The target is a mannose-6-phosphate isomerase-like protein (cupin superfamily) from Actinomycetes.

Target sequence: MTDVRPATEALRAQPEPFRWDGVDELVYKEHDTTFRGVTRRVLFGAGDGQAVEVRYFEVAPGGWTTLEHHEHTHQVVVLRGSGAALVQDRVVPLQQHDLVFVPAWAWHQFRATGDEPLGFQCIVPLDRDRPMLPDEAEYAALTAAPEVAAFVRR

Starting binder sequence: VFRDFEPLLSPEVRHAVRYAFYRFLVEQGLNPGSLSMNPLRYLRLKRRALSLFFTSPEGRRRLDSDDAEATARDFFAFMRENPDRVLAD

Predicted structure:
Amino acid sequence: MTDVRPATEALRAQPEPFRWDGVDELVYKEHDTTFRGVTRRVLFGAGDGQAVEVRYFEVAPGGWTTLEHHEHTHQVVVLRGSGAALVQDRVVPLQQHDLVFVPAWAWHQFRATGDEPLGFQCIVPLDRDRPMLPDEAEYAALTAAPEVAAFVRR
Amino acid sequence: VFRDFEPLLSPEVRHAVRYAFYRFLVEQGLNPGSLSMNPLRYLRLKRRALSLFFTSPEGRRRLDSDDAEATARDFFAFMRENPDRVLAD
């Protein structure tokens, strides 16, 4: 049986770093203030023979991903730049080639803190729940810890 | 051995019961988002809870339901009424 992907490519080259042939960029629009400067690229997904989606996220300098939690986990490899992440109750520094595991229901947010974009690969299941934002009681509990309060953005 | 009921549920029902399970764990004083939480324990407890519910008289009639909110509400109530059975390892 032939691959459900276009048969023309075993390789998708990178004419510019972190920009692959045949991979579309998703830029989130300005109505949503829960993130800043985030783009997403789906590297592999449905029809590629595995029950996962592999994404590349890029966070512009000074930007952040949405503060959220959900049951599906994140398996993350930092590919470029530097930053920090909240994972549940810890703020951890990030640098290139670091591995980050976001467990089920852990609150998380990634922030770019250097002069270069923070870029990371993220693996998720295709069958996954929608992200949930903290309600006011959850946010108050999260930000009771000063380190977390200083870090998170909404 | 507990049957895995999750693949039998619609996406909407799966989402709702996953969240209900999370809420139950938090109510019981567990911290499912903690890095110290054993991920295999989380999955094992979830499978147990869903199996106990969907094989019970009250849960059985929800297996083919398209009402995600009602199913999740009944599932949450079931776990609250049977915490020792759900949390037994």

All structures and outcomes here are computed rather than measured, with each effect judged by comparing predicted interfaces.

Round 1. The binder's S10 sits in a loop and makes no consistent contact with the target. What does S10K do?

Result: The substitution is predicted to be neutral and is not kept. Lysine finds no regular partner either, so the added charge probably has little to act on.

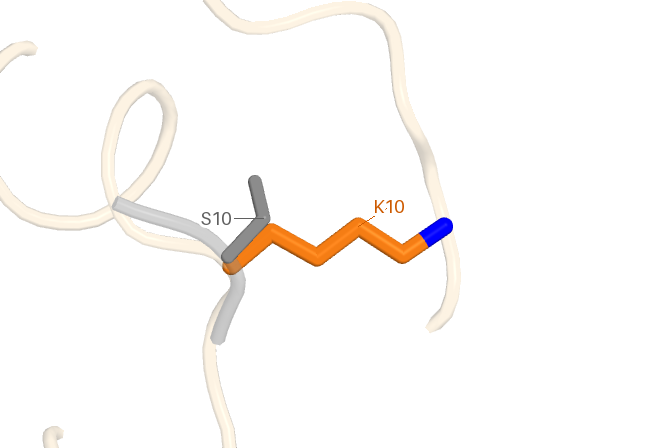
S10K, with no target residue near enough to draw; close-ups show the old side chain in gray, the new one in orange and target residues in blue. Each close-up shows one of several predicted models, with close polar atoms joined by dashes; the description keeps to bonds found in a majority of the models.

Round 2. The binder's loop residue L35 rests against the target's P103. How does L35V fare?

Result: It ranks about level with the starting design, which stays in place. Valine still meets the target's P103, suggesting that a shorter hydrophobic side chain can supply this contact.

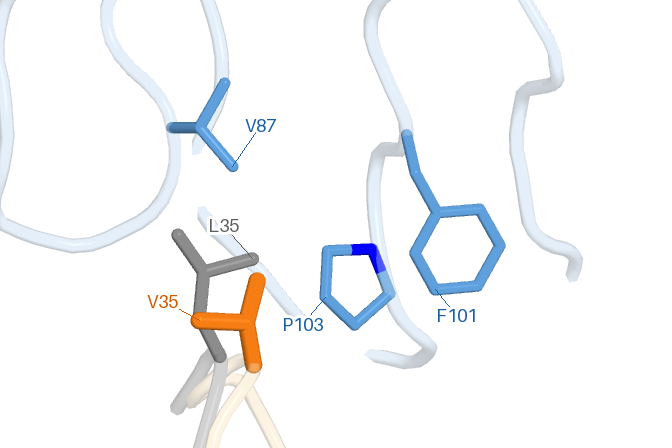
L35V with the target's V87, F101 and P103.

Round 3. V17, in the binder's first helix, has no stable contact with the target. What follows from V17A?

Result: The change is predicted to be tolerated, without a gain, and is set aside. Alanine also stays out of contact, so the interface seems indifferent to the lost bulk.

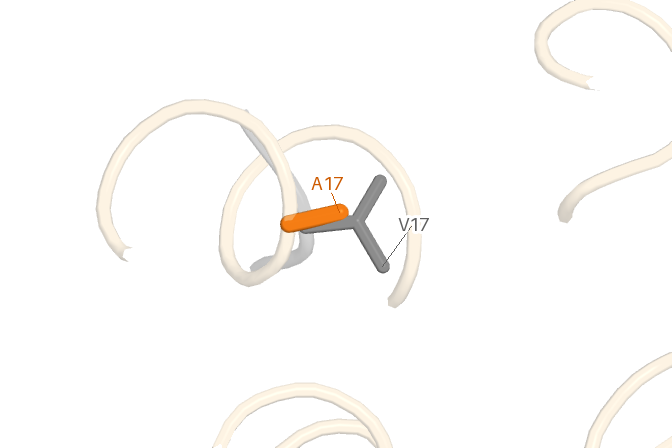
V17A, with no target residue close enough to show.

Round 4. In the binder's first helix, R18 lies against the target's E71 and forms a salt bridge with it, while Y22 packs against the target's H69 and W105. What is the effect of R18M+Y22V?

Result: The calculation strongly disfavors the pair, and it is dropped. The binder cannot be placed reliably, so its new contacts are unknown. Losing the charge pair, the aromatic packing or both could be responsible.

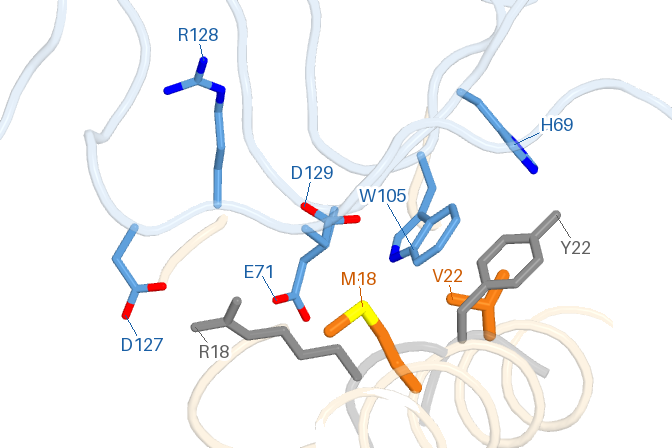
R18M+Y22V with the target's H69, E71, W105, D127 and D129.

Round 5. The binder's Y22 lies against the rings of the target's H69 and W105. What happens with Y22I?

Result: This variant ranks far lower and is discarded. Isoleucine keeps the contact with the target's W105 but loses H69. A broad tyrosine ring probably spans both partners in a way that a shorter, branched side chain cannot.

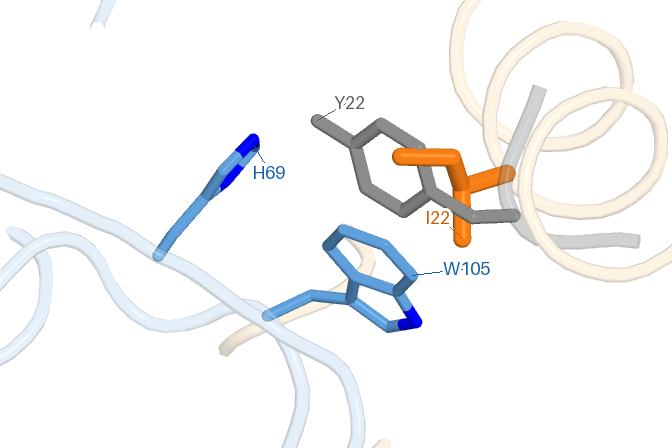
Y22I with the target's H69 and W105.

Round 6. The binder's Y19, in the first helix, packs against the target's W105 and M132, and its loop residue S34 grazes the target's Q88. How does Y19W+S34F compare with the best design so far?

Result: It is predicted to be highly damaging and is not kept. No dependable binding arrangement emerges. Both side chains grow, so crowding is plausible, but neither substitution can be singled out.

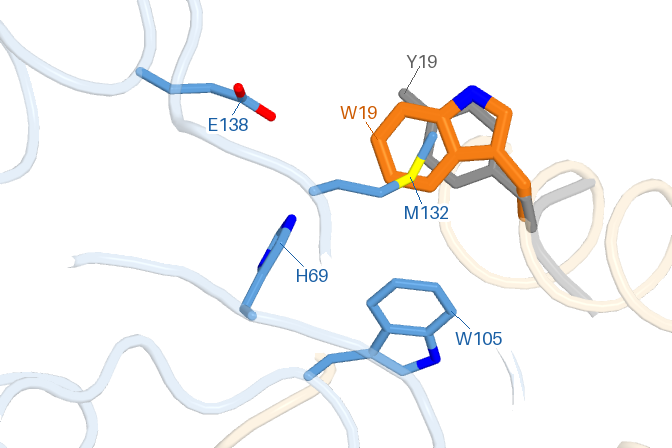
Y19W with the target's H69, W105, M132 and E138.

Round 7. R14, in the binder's first helix, forms a salt bridge with the target's D127. Y42, in its second helix, hydrogen-bonds to the target's E71 and W105 and packs against both, as well as A104. What does R14Y+Y42K do?

Result: Together they are predicted to impair binding severely, and both are dropped. The binder's position is too uncertain to assign contacts. Removing either the arginine's charge or the tyrosine's ring and hydroxyl could explain the loss.

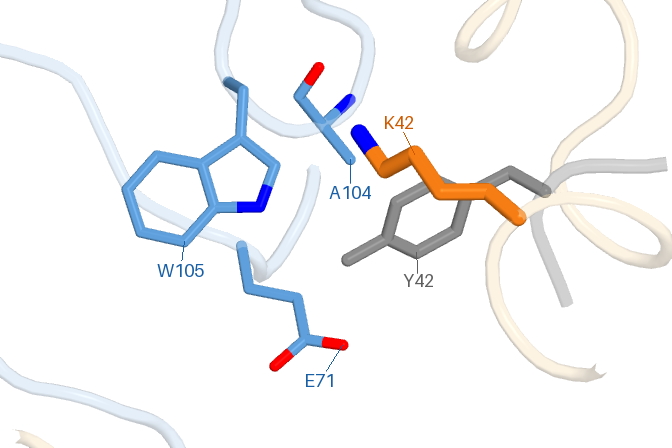
Y42K with the target's E71, A104 and W105.

Round 8. The binder's Y42 combines packing and hydrogen bonding at the target's E71, A104 and W105. How does Y42I fare?

Result: Isoleucine is strongly disfavored by the calculation, so tyrosine stays. The new side chain holds no lasting target contact, probably because it is shorter and cannot form hydrogen bonds.

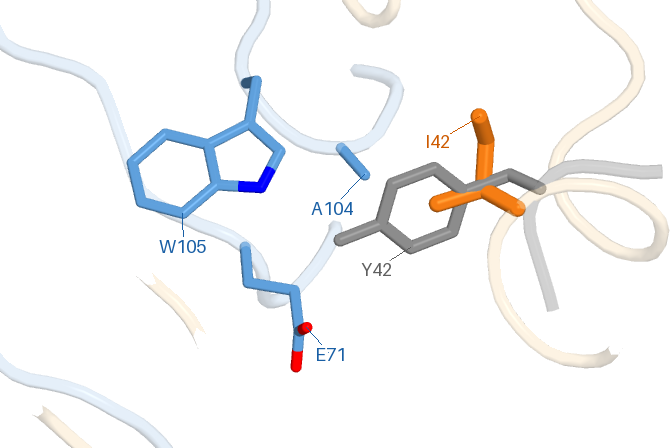
Y42I with the target's E71, A104 and W105.

Round 9. What about Y42K alone, replacing the same binder tyrosine beside the target's E71, A104 and W105?

Result: It is predicted to be highly deleterious and is rejected. Lysine hydrogen-bonds to the backbone of the target's A104 but reproduces none of the tyrosine's interactions and forms no salt bridge with the target's E71. Since isoleucine also ranks far lower, the site appears to prefer a ring with a polar tip. Y42K could by itself account for round 7, leaving the effect of R14Y unknown.

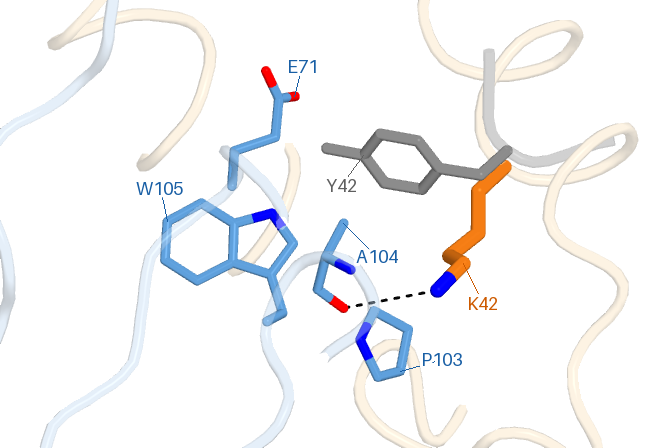
Y42K with the target's E71, P103, A104 and W105.

Round 10. The binder's Y22 contacts both H69 and W105 on the target. What does Y22V do on its own?

Result: The design ranks far lower and is set aside. It has no reliable placement on the target. Like isoleucine, valine probably lacks the reach and flat surface that this spot favors. Y22V is enough to explain round 4, so that round says little about R18M.

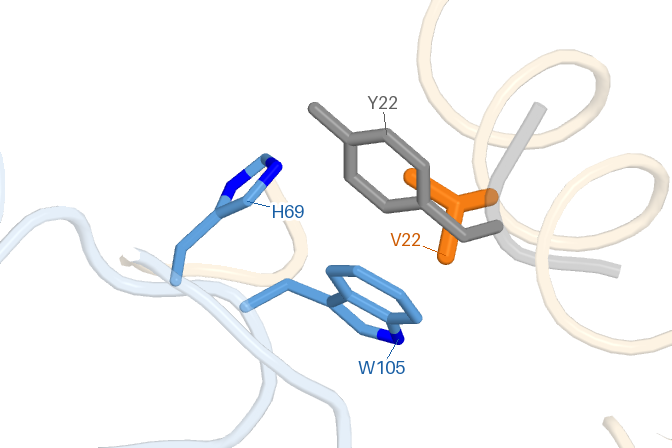
Y22V with the target's H69 and W105.

Round 11. Neither E27 in the binder's first helix nor R41 in its second has a regular target partner. What is the effect of E27A+R41E?

Result: The pair is predicted to be advantageous and gives a new best design so far. Neither new residue engages the target consistently, so their contacts do not explain the gain. A shift in the binder's charge distribution or helix stability is possible, and the credit cannot be divided.

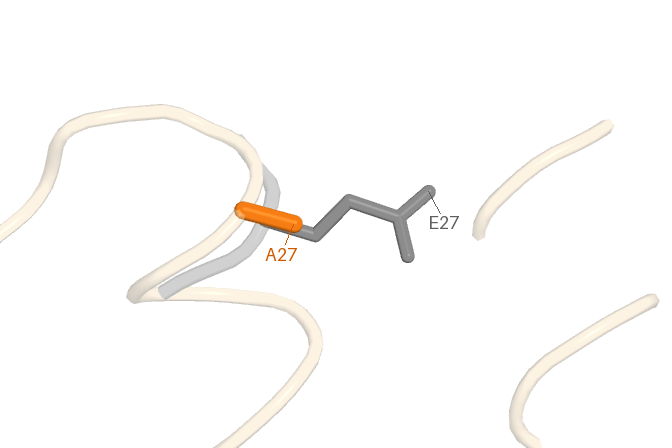
E27A, with no target residue near enough to draw.

Round 12. The binder's N38, in the loop leading into the second helix, makes no persistent target contact. How does N38S fare?

Result: Serine is favored by the calculation and is carried forward with E27A+R41E. It too lacks a regular target partner, so any benefit is probably indirect. Serine often caps the start of a helix, but so does asparagine, and the reason remains uncertain.

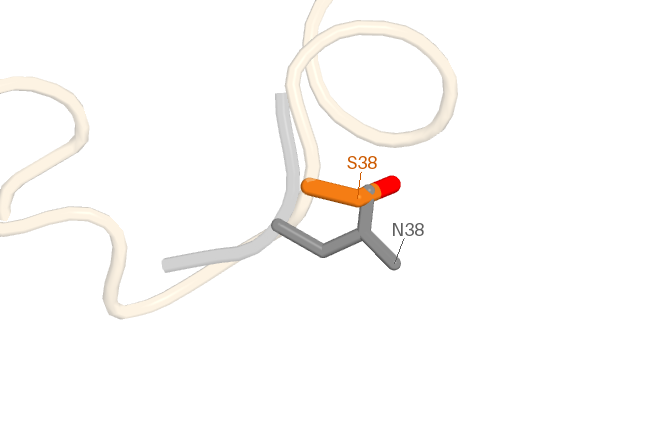
N38S, with no target residue close enough to show.

Round 13. The binder's loop residue P32 sits against the target's W105. What follows from P32W?

Result: The substitution is predicted to be very damaging and is not adopted. Tryptophan gives up the packing with the target's W105 and only brushes its Q88, A104 and A106. A backbone hydrogen bond between the binder's G33 and the target's A104 also disappears. The compact, rigid proline likely both fits the target's ring and holds the loop in shape.

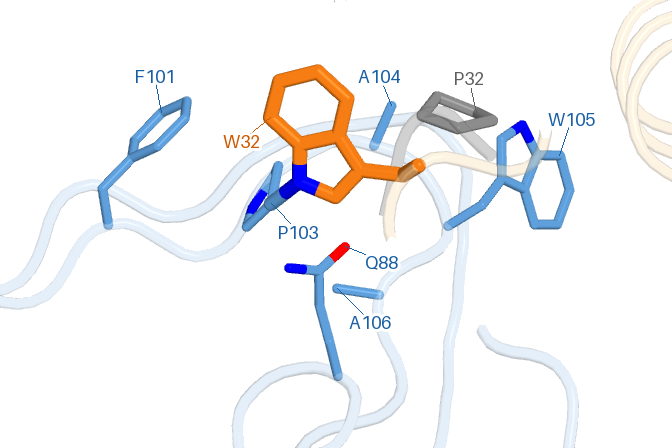
P32W with the target's Q88, A104, W105 and A106.

Round 14. R73, in the binder's third helix, has no sustained contact with the target. What does R73A do?

Result: The ranking hardly moves, and the best design so far is unchanged. Alanine is likewise unengaged, suggesting that this position matters little to the interface.

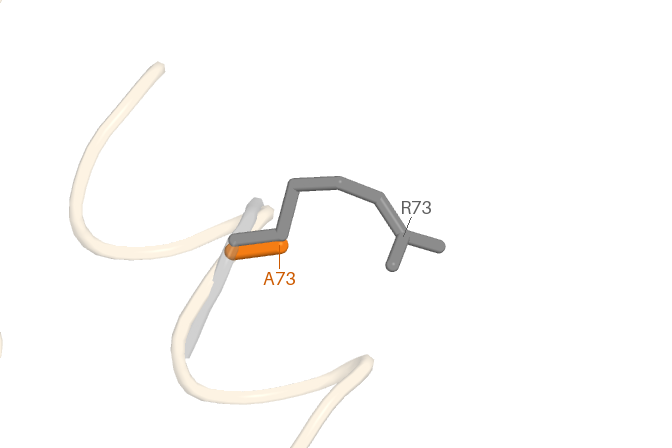
R73A, with no target residue near enough to appear.

Round 15. The binder's loop residue S34 makes only glancing contact with the target's Q88. What happens with S34D?

Result: It is predicted to improve binding and joins the retained substitutions. Aspartate still only skims the target's Q88. Elsewhere, the binder's H15 gains a hydrogen bond to the target's D129, and both H15 and the binder's R18 gain packing against that residue. The loop change may therefore help by subtly resettling the binder on the target.

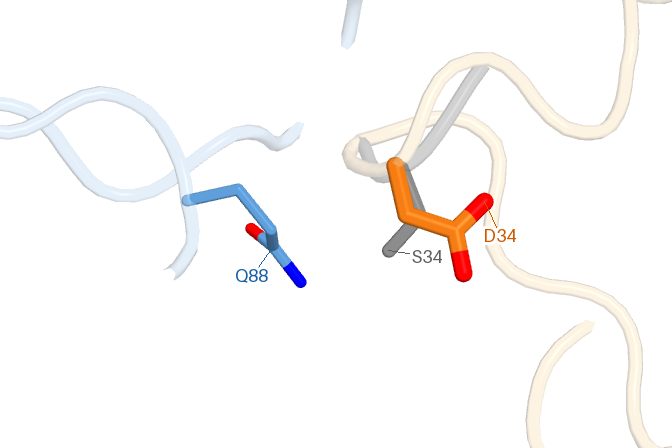
S34D with the target's Q88.

Round 16. The binder's R18 now forms salt bridges with the target's E71, D127 and D129, and lies against E71 and D129. P39, in the binder's second helix, meets the target's F101. How does R18G+P39G fare?

Result: The pair ranks lower and is not kept. The binder's G18 has only faint contact with the target's E71 and W105, its G39 has no regular partner, and its H15 loses the hydrogen bond to the target's D129. Lost charge pairing, lost packing and glycine's flexibility could all contribute, and the two substitutions cannot be separated.

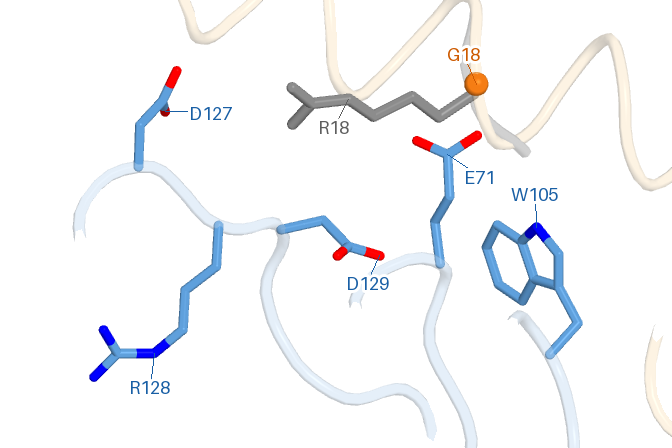
R18G with the target's E71, W105, D127 and D129.

Round 17. The binder's R18 pairs with the target's E71, D127 and D129, while its loop residue G33 hydrogen-bonds, backbone to backbone, with the target's A104. What is the effect of R18K+G33L?

Result: The combination is predicted to be strongly deleterious and is dropped. Lysine keeps the packing and salt bridges with the target's E71 and D129 but loses D127. Leucine leans on the target's W105 and A106, without the backbone bond. The binder's Y19 gains a hydrogen bond to the target's E138, but its H15 loses the one to the target's D129, and its Y22 and P32 no longer pack against the target's H69 and W105, respectively. Leucine may displace the loop, or lysine may cover the acidic patch less well; neither is tested alone.

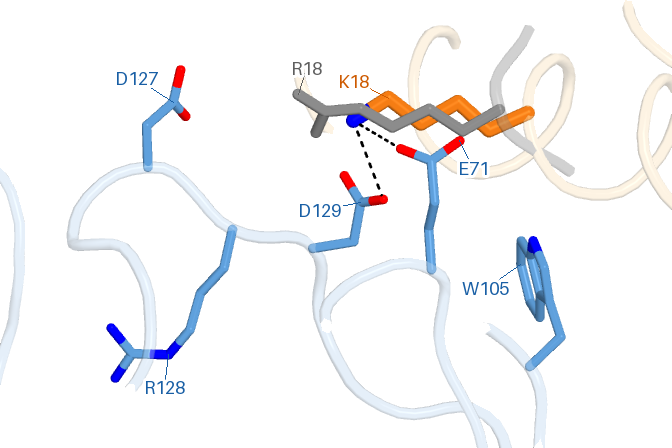
R18K with the target's E71, W105, D127 and D129.

The best design overall carries E27A+S34D+N38S+R41E. It ranks far higher than the start, and its interface is predicted with confidence.

Final binder sequence: VFRDFEPLLSPEVRHAVRYAFYRFLVAQGLNPGDLSMSPLEYLRLKRRALSLFFTSPEGRRRLDSDDAEATARDFFAFMRENPDRVLAD

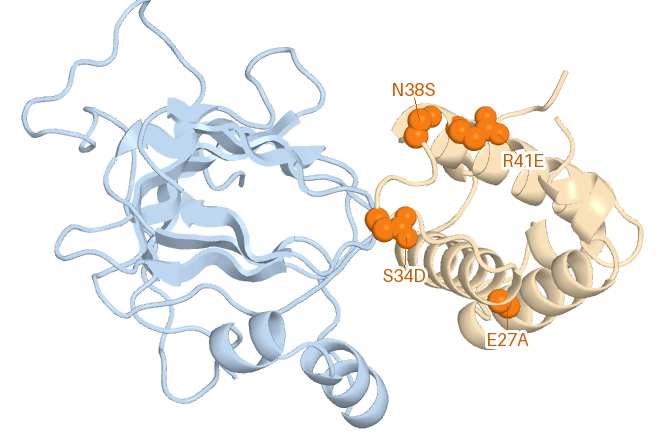
The final complex, with the target in pale blue, the binder in pale orange and side chains that differ from the start as orange spheres.

The predictions favor a binder that surrounds the target's W105 with rings. The clearest preferences, each supported by single substitutions, are tyrosine at binder position 22 to span the target's H69 and W105, tyrosine at 42 to pack and hydrogen-bond at the target's E71 and W105, and proline at 32. The binder's Y19 and G33 also appear worth keeping, though they are changed only in pairs. At binder position 35, either leucine or valine serves against the target's P103, while the binder's P39 adds packing at the target's F101.

Opposite the target's acidic E71, D127 and D129, the favored design offers positive charges at R14, R18 and K46 and a hydrogen bond from H15, although their individual contributions are not isolated. The calculations argue against aliphatic replacements for the binder's Y22 and Y42, lysine at 42 and tryptophan at 32, and more tentatively against bulky hydrophobic residues at 33 and 34. The predicted gains all come from leaving the central contacts intact and adjusting positions that touch the target lightly or have no lasting contact with it.